# Minibinder variants against a Streptomyces HxlR-type protein

The target is an HTH hxlR-type domain-containing protein from Streptomyces.

Target sequence: MCGVTAAVAVIDGKWKTALLWLLEQGPRRPGELRRSLPGLREKVLTQALREMETDGLVHREVHDVVPPKTEYSLTPFGQELADALAPLSDWGHRRLEKLAAASGSGPAPAA

Starting minibinder: SPLFEKELRDPNPDVRASWRNLRRARDLAREMAAAGGEPSEKQIRAFLRAIREAIRIQKKLAAQQ

Predicted starting complex, target first:
């Protein structure tokens, strides 16, 4: 089993790794995060972000406007964690491509 | 890396330890990527150990604020 599975286990949840990589691109509002991750329900997103905030990975900013606007961004620690995980994501993607190419005209025997 | 030097010299030993582990994880990930082949189980375990420890300490620091 590949390093992508191990990286997900470290973050403790399939959505947290995806959120980490989305937030690496810049600050996001909750609605933007949900639109980028089909199947992510609002309560699941809220819980994941709260846990990531408790772990020191994300910063929550509430702007003093009407209505209030909430944005999430990576802390410096969260940014470096995302950078450390990036090679494992790339490695997992290349491995899947490699297995697909090895299949040729049909699936590999006994997978 | 010069980017880590501030945190590695922070007066708080937990900050130093957390970022030391994060640096180790980053170095391991870069080593695994540069090798071009499949990472060994030993390398993956070392990487995960460093990441897990860095997060554990950071969580402790966050709880103290």
């Amino acid at each position: 089993m590949c390093g992508v599975t191990a990286a997900v286990a470290v973050i403790d949840g399939k959505w947290k790794t995806a959120l980490l990589w989305l937030l690496e691109q810049g600050p996001r509002r909750p609605g933007e995060l949900r639109r980028s991750l089909p199947g992510l329900r609002e309560k699941v997103l809220t819980q994941a972000l709260r846990e990531m905030e408790t772990d020191g990975l994300v910063h929550r900013e509430v702007h003093d406007v009407v209505p209030p606007k909430t944005e999430y961004s990576l802390t410096p620690f969260g940014q470096e964690l995302a950078d450390a995980l990036a090679p494992l994501s790339d490695w997992g993607h290349r491995r899947l491509e490699k297995l697909a190419a090895a299949s040729g005209s049909g699936p590999a025997p006994a997978a | 890396s010069p980017l880590f030097e501030k945190e590695l010299r922070d007066p708080n030993p937990d900050v130093r330890a957390s970022w030391r582990n994060l640096r180790r994880a980053r170095d391991l990930a870069r080593e695994m990527a540069a090798a071009g082949g499949e990472p060994s189980e030993k390398q993956i375990r070392a990487f995960l150990r460093a990441i897990r420890e860095a997060i554990r300490i950071q969580k402790k620091l966050a709880a103290q604020q």

All structures and binding outcomes here are computed predictions, not measurements.

## Binder helices 2 and 3 and the loop between them

The first candidate is I51E/Q58L, in binder helix 3, and the predicted outcome is a loss of affinity. One mutation gives a hydrophobic position a charge, and the other makes a polar one greasy. Neither this candidate nor the starting design, our incumbent, can be placed reliably on the target, so contacts cannot explain the result.

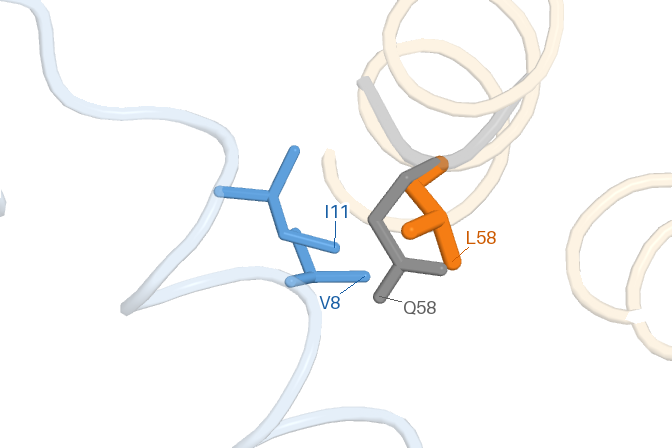
Q58L with target V8 and I11, the old binder laid onto the new pose, showing the old side chain in gray, the new in orange and target residues in blue. These views use one predicted model apiece and draw its polar contacts as dashes; the text counts only contacts that most of the models share.

With L22R/R26L in helix 2, the modelled hold on the target is looser. Leucine and arginine trade places about a turn apart, which moves a hydrophobic spot without altering composition. The binding mode remains uncertain.

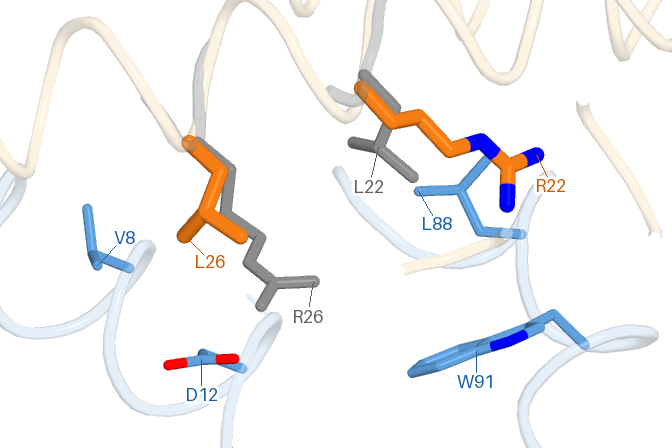
L22R/R26L with target V8, D12, L88 and W91, the old binder laid onto the new pose.

For W19F, also in helix 2, predicted affinity goes down. Phenylalanine is still aromatic but is smaller and lacks the indole NH. Without a dependable complex, there is no telling which difference matters.

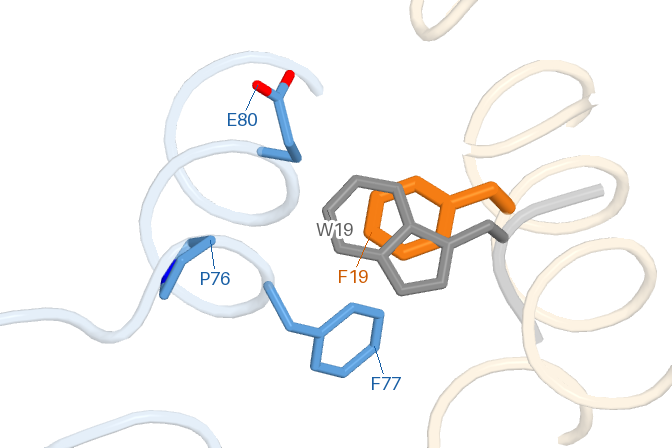
W19F with target P76, F77 and E80.

A54R in helix 3 gives a predicted loss of affinity. A methyl group becomes a long, charged side chain, and again there are no trustworthy contacts to interpret.

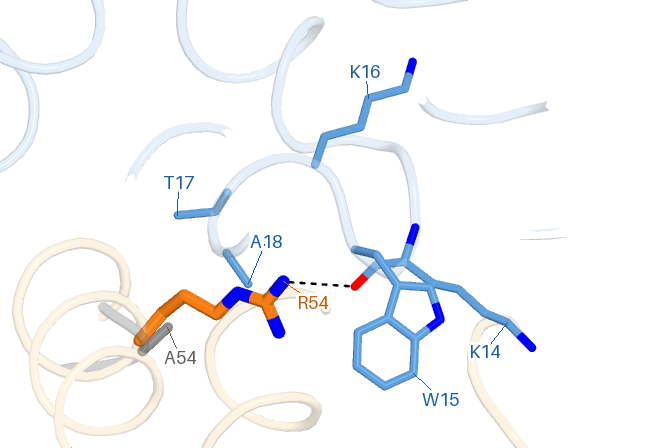
A54R with target K14 through A18, the old binder laid onto the new pose.

E38G/Q58L leaves the expected hold looser. It removes a charge from the connecting loop and repeats the helix 3 leucine, with the docking still unresolved. Both candidates carrying Q58L fall behind, but neither isolates it. The starting design remains the incumbent.

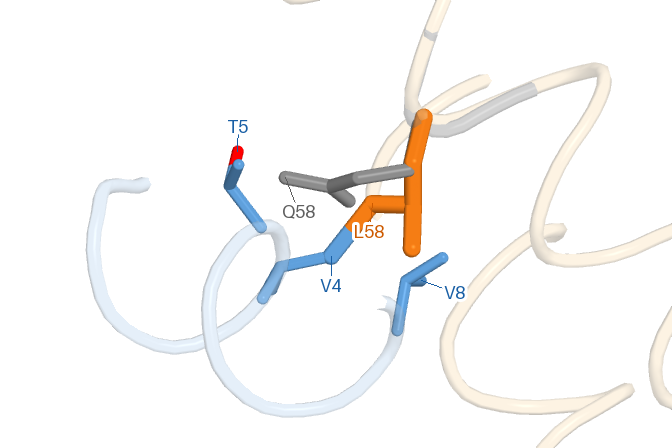
Q58L with target V4, T5 and V8, the old binder laid onto the new pose.

## The binder's N-terminal loop and helical faces

F4S/R30V sends predicted affinity up and becomes the incumbent. The binder now settles into a defined position: V30 in helix 2 rests against target P87, while S4 in the N-terminal loop only grazes target E80. A compact hydrophobic side chain plausibly suits the proline ring better than arginine does. Removing the phenylalanine could also help, so the credit belongs to the pair.

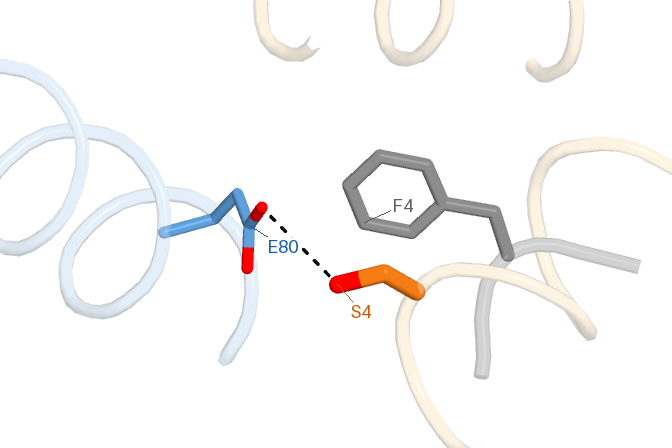
F4S with target E80.

For S4D/L22I, the prediction is a loss of affinity. In the incumbent, L22 of helix 2 nestles against target F77, E80 and L81; the candidate has no reliable placement. Isoleucine branches closer to the backbone and may fit that patch poorly, while aspartate brings a like charge toward target E80. Either could be responsible.

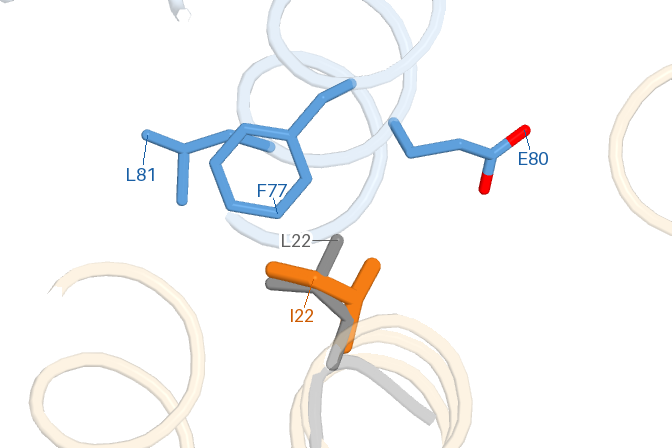
L22I with target F77, E80 and L81.

P39V/F47H loosens the modelled hold. The binder's loop residue P39 lies against target W91, and F47 in helix 3 sits among target V10, L85 and L88. With both replaced, the docking becomes uncertain. Histidine is probably too polar for that aliphatic patch, and losing proline may relax the loop, though the two effects cannot be separated.

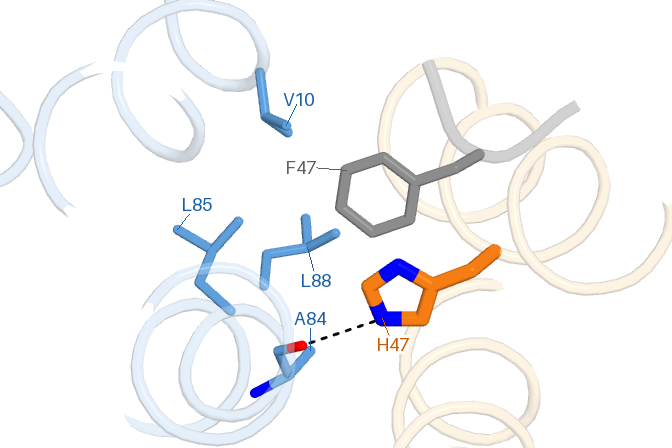
F47H with target V10, A84, L85 and L88.

With Q58E alone, computed affinity goes down. Binder Q58 leans on target F77, and the glutamate version no longer docks convincingly. The two side chains are nearly the same shape, which points to charge: a carboxylate is costly to strip of water beside an aromatic ring, and target D55 may repel it.

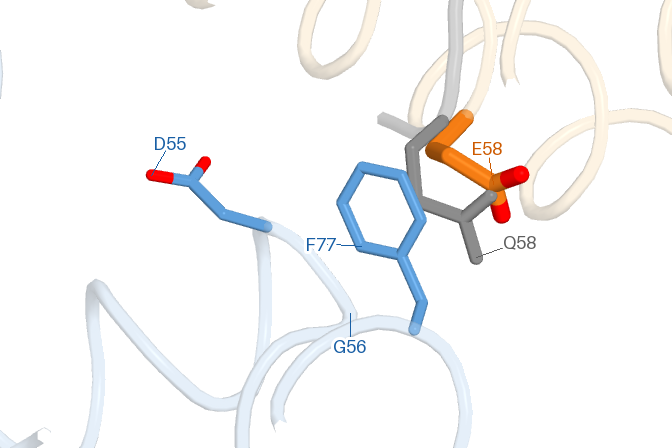
Q58E with target D55, G56 and F77.

S4D by itself gives a predicted loss of affinity. Serine makes only glancing contact with target E80, yet aspartate leaves the whole placement in doubt, possibly through repulsion between the acids. This also means the earlier S4D/L22I result cannot be pinned on L22I.

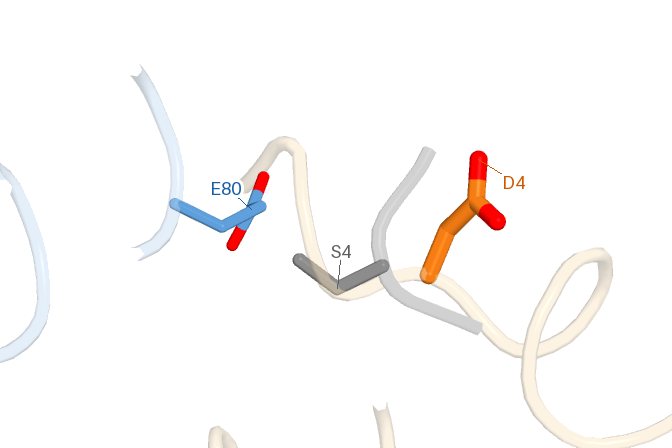
S4D with target E80.

## The end of helix 3 and the length of helix 2

K59R/A62Q, near the end of helix 3, makes the predicted hold far tighter, and both mutations carry forward. Binder K59 simply rests against target D55, whereas R59 forms a salt bridge with it and also contacts target T54. Binder A62 only brushes target T54 and G56, while Q62 sits against G56 more fully.

Arginine's broad guanidinium group pairs well with a carboxylate, and glutamine reaches farther than alanine, so both may help secure this end of the helix. The improvement comes despite a lost contact between binder E38 and target R95.

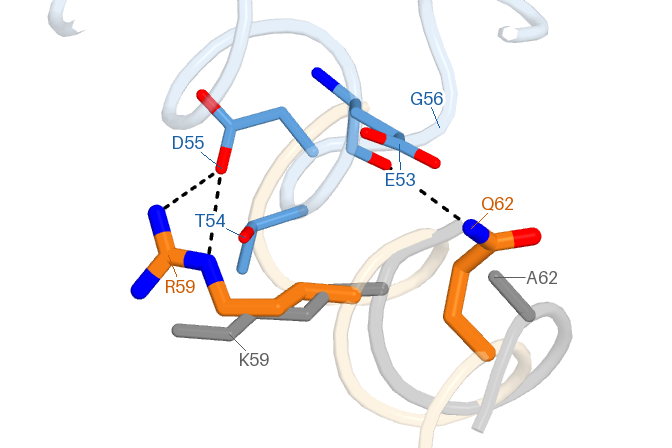
K59R/A62Q with target E53, T54, D55 and G56.

For M32R/G37N, predicted affinity drops sharply. In the incumbent, M32 of helix 2 lies on target L88 and the loop residue G37 skims target W91; the candidate loses any clear binding mode. Putting a charge against leucine is a likely cost, although the loop mutation may contribute.

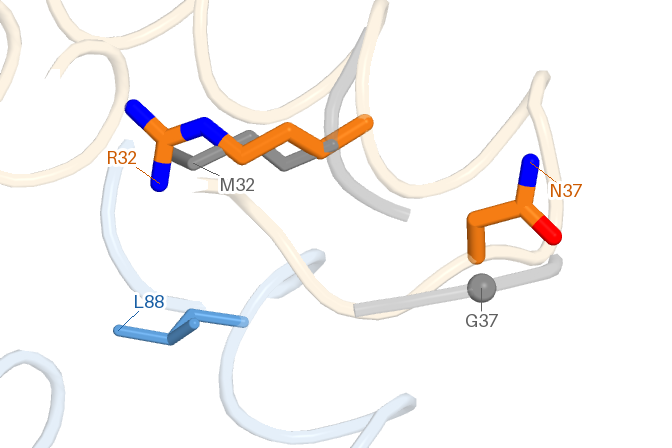
M32R/G37N with target L88.

W19N/L22I brings a large predicted loss of affinity. Binder W19 spans target P76, F77 and E80, but N19 hardly reaches E80 and misses the others. Binder I22 keeps target F77 while giving up the leucine's contacts with E80 and L81. Both mutations thin the packing on the same patch, which probably explains the size of the effect.

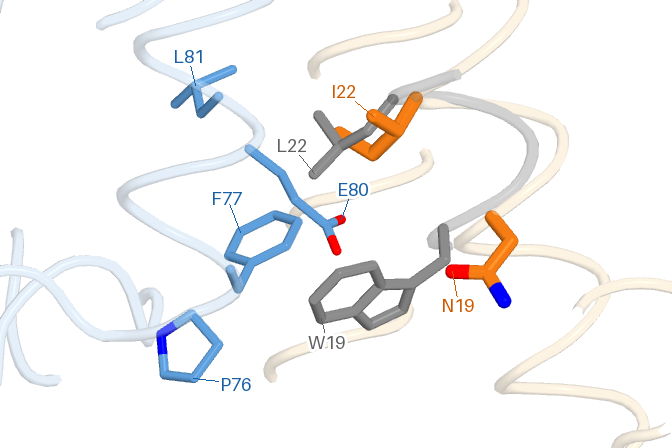
W19N/L22I with target P76, F77, E80 and L81.

A29S in helix 2 tightens the modelled hold and joins the incumbent. Serine keeps alanine's contacts with target P87 and L88 and adds a hydrogen bond to the backbone of target A84. As a single mutation, it is easy to interpret: a small hydroxyl seems to pay its way in a hydrophobic setting when it has a backbone partner within reach.

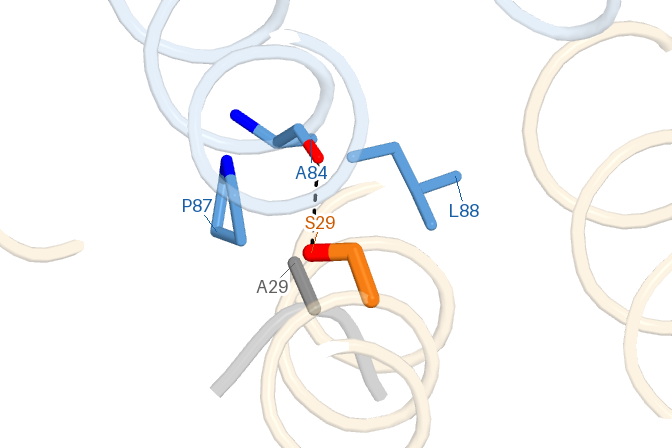
A29S with target A84, P87 and L88.

## Around target V10 and L88

With G37E/I44M, predicted affinity goes up, making this the incumbent. In helix 3, I44 contacts target M1, whereas M44 lies against target A6 and L88. The longer, more flexible methionine may reach that hydrophobic surface more easily. Binder E37 skims target W91 just as glycine does, so the contacts point toward position 44, though no candidate tests it alone.

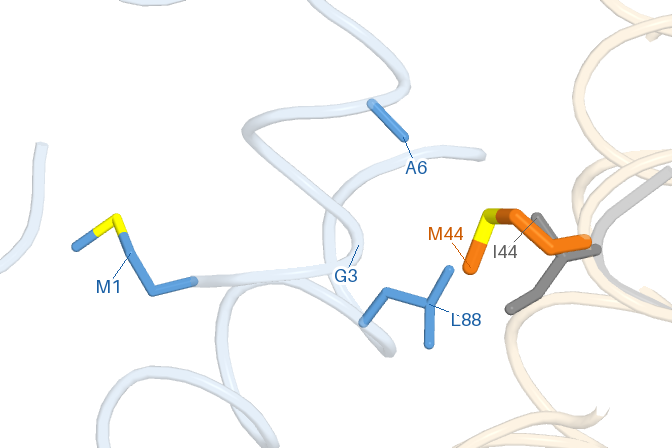
I44M with target M1, G3, A6 and L88.

L48E/A54L, both in helix 3, gives a large predicted loss of affinity. Binder E48 still meets target V10, but now offers a carboxylate to a nonpolar side chain. Binder L54 still meets target F77, yet binder W19 and L22 both lose that ring, and W19 also loses target P76. The bulkier leucine may be crowding helix 2 away, though the charge at 48 could matter as much. A new contact between binder F47 and target A7 does not compensate.

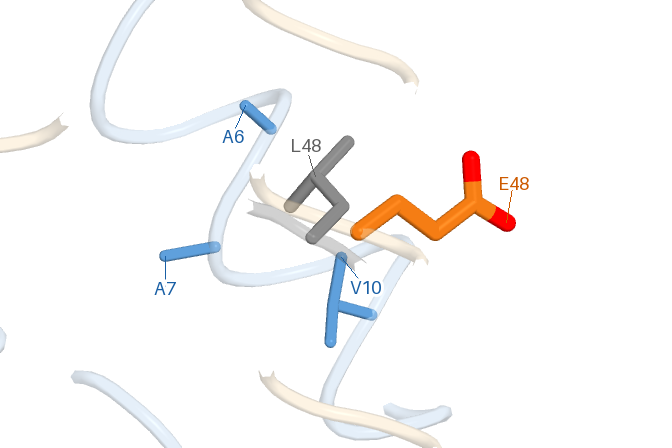
L48E with target A6, A7 and V10.

S29I/I55V makes the expected hold far looser. In the incumbent, S29 hydrogen bonds to the backbone of target A84 and L88 and touches P87, while I55 in helix 3 contacts target D55 and F77. The candidate cannot be placed with confidence. Isoleucine at 29 removes the hydroxyl and adds bulk, and valine at 55 shortens a packing side chain; either or both may be to blame.

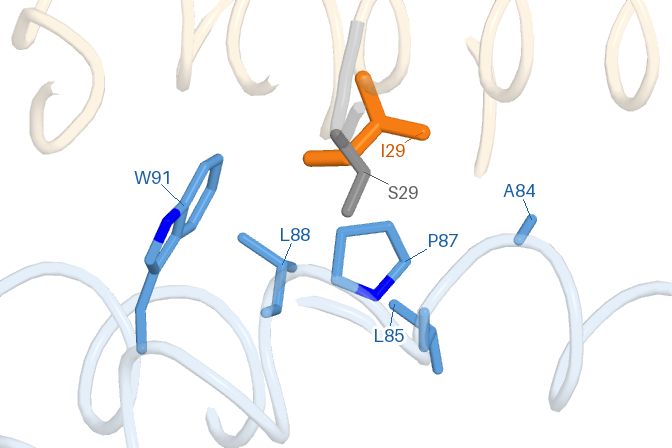
S29I with target A84, L85, P87, L88 and W91.

## The interface as a whole

The best design carries F4S/A29S/R30V/G37E/I44M/K59R/A62Q. It is predicted to bind far better than the start, with a confidently modelled interface.

Its sequence: SPLSEKELRDPNPDVRASWRNLRRARDLSVEMAAAGEEPSEKQMRAFLRAIREAIRIQRKLQAQQ

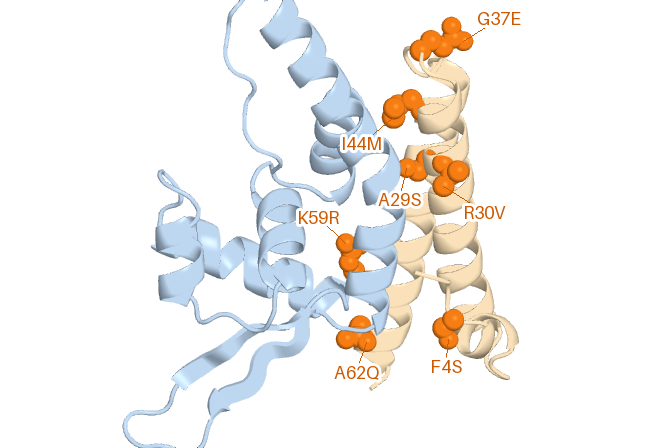
The final complex, with the target in pale blue, the binder in pale orange and side chains that differ from the start as orange spheres.

The predictions favor a mostly hydrophobic face built from two helices. Around target F77, that means a large aromatic at binder position 19 and leucine at 22, with A54, I55 and a neutral Q58 approaching from helix 3. Binder L48 and I51 cover target V10, and binder R26 lies along target D83 and A84. The target's L85, P87, L88 and W91 are met by nonpolar side chains: binder V30, M32, A33, P39, M44 and F47. Several of these preferences rest on contacts or paired mutations only.

Polar groups are favored where they have a specific partner: a small serine at binder 29 for the target backbone, and arginine at 59 for target D55, accompanied by Q62 against target G56.

The predictions argue against acids at binder positions 4 and 58 and against shrinking W19. With less certainty, since the mutations come in pairs, they also disfavor charged or polar side chains at 32, 47 and 48 and extra bulk at 29 and 54.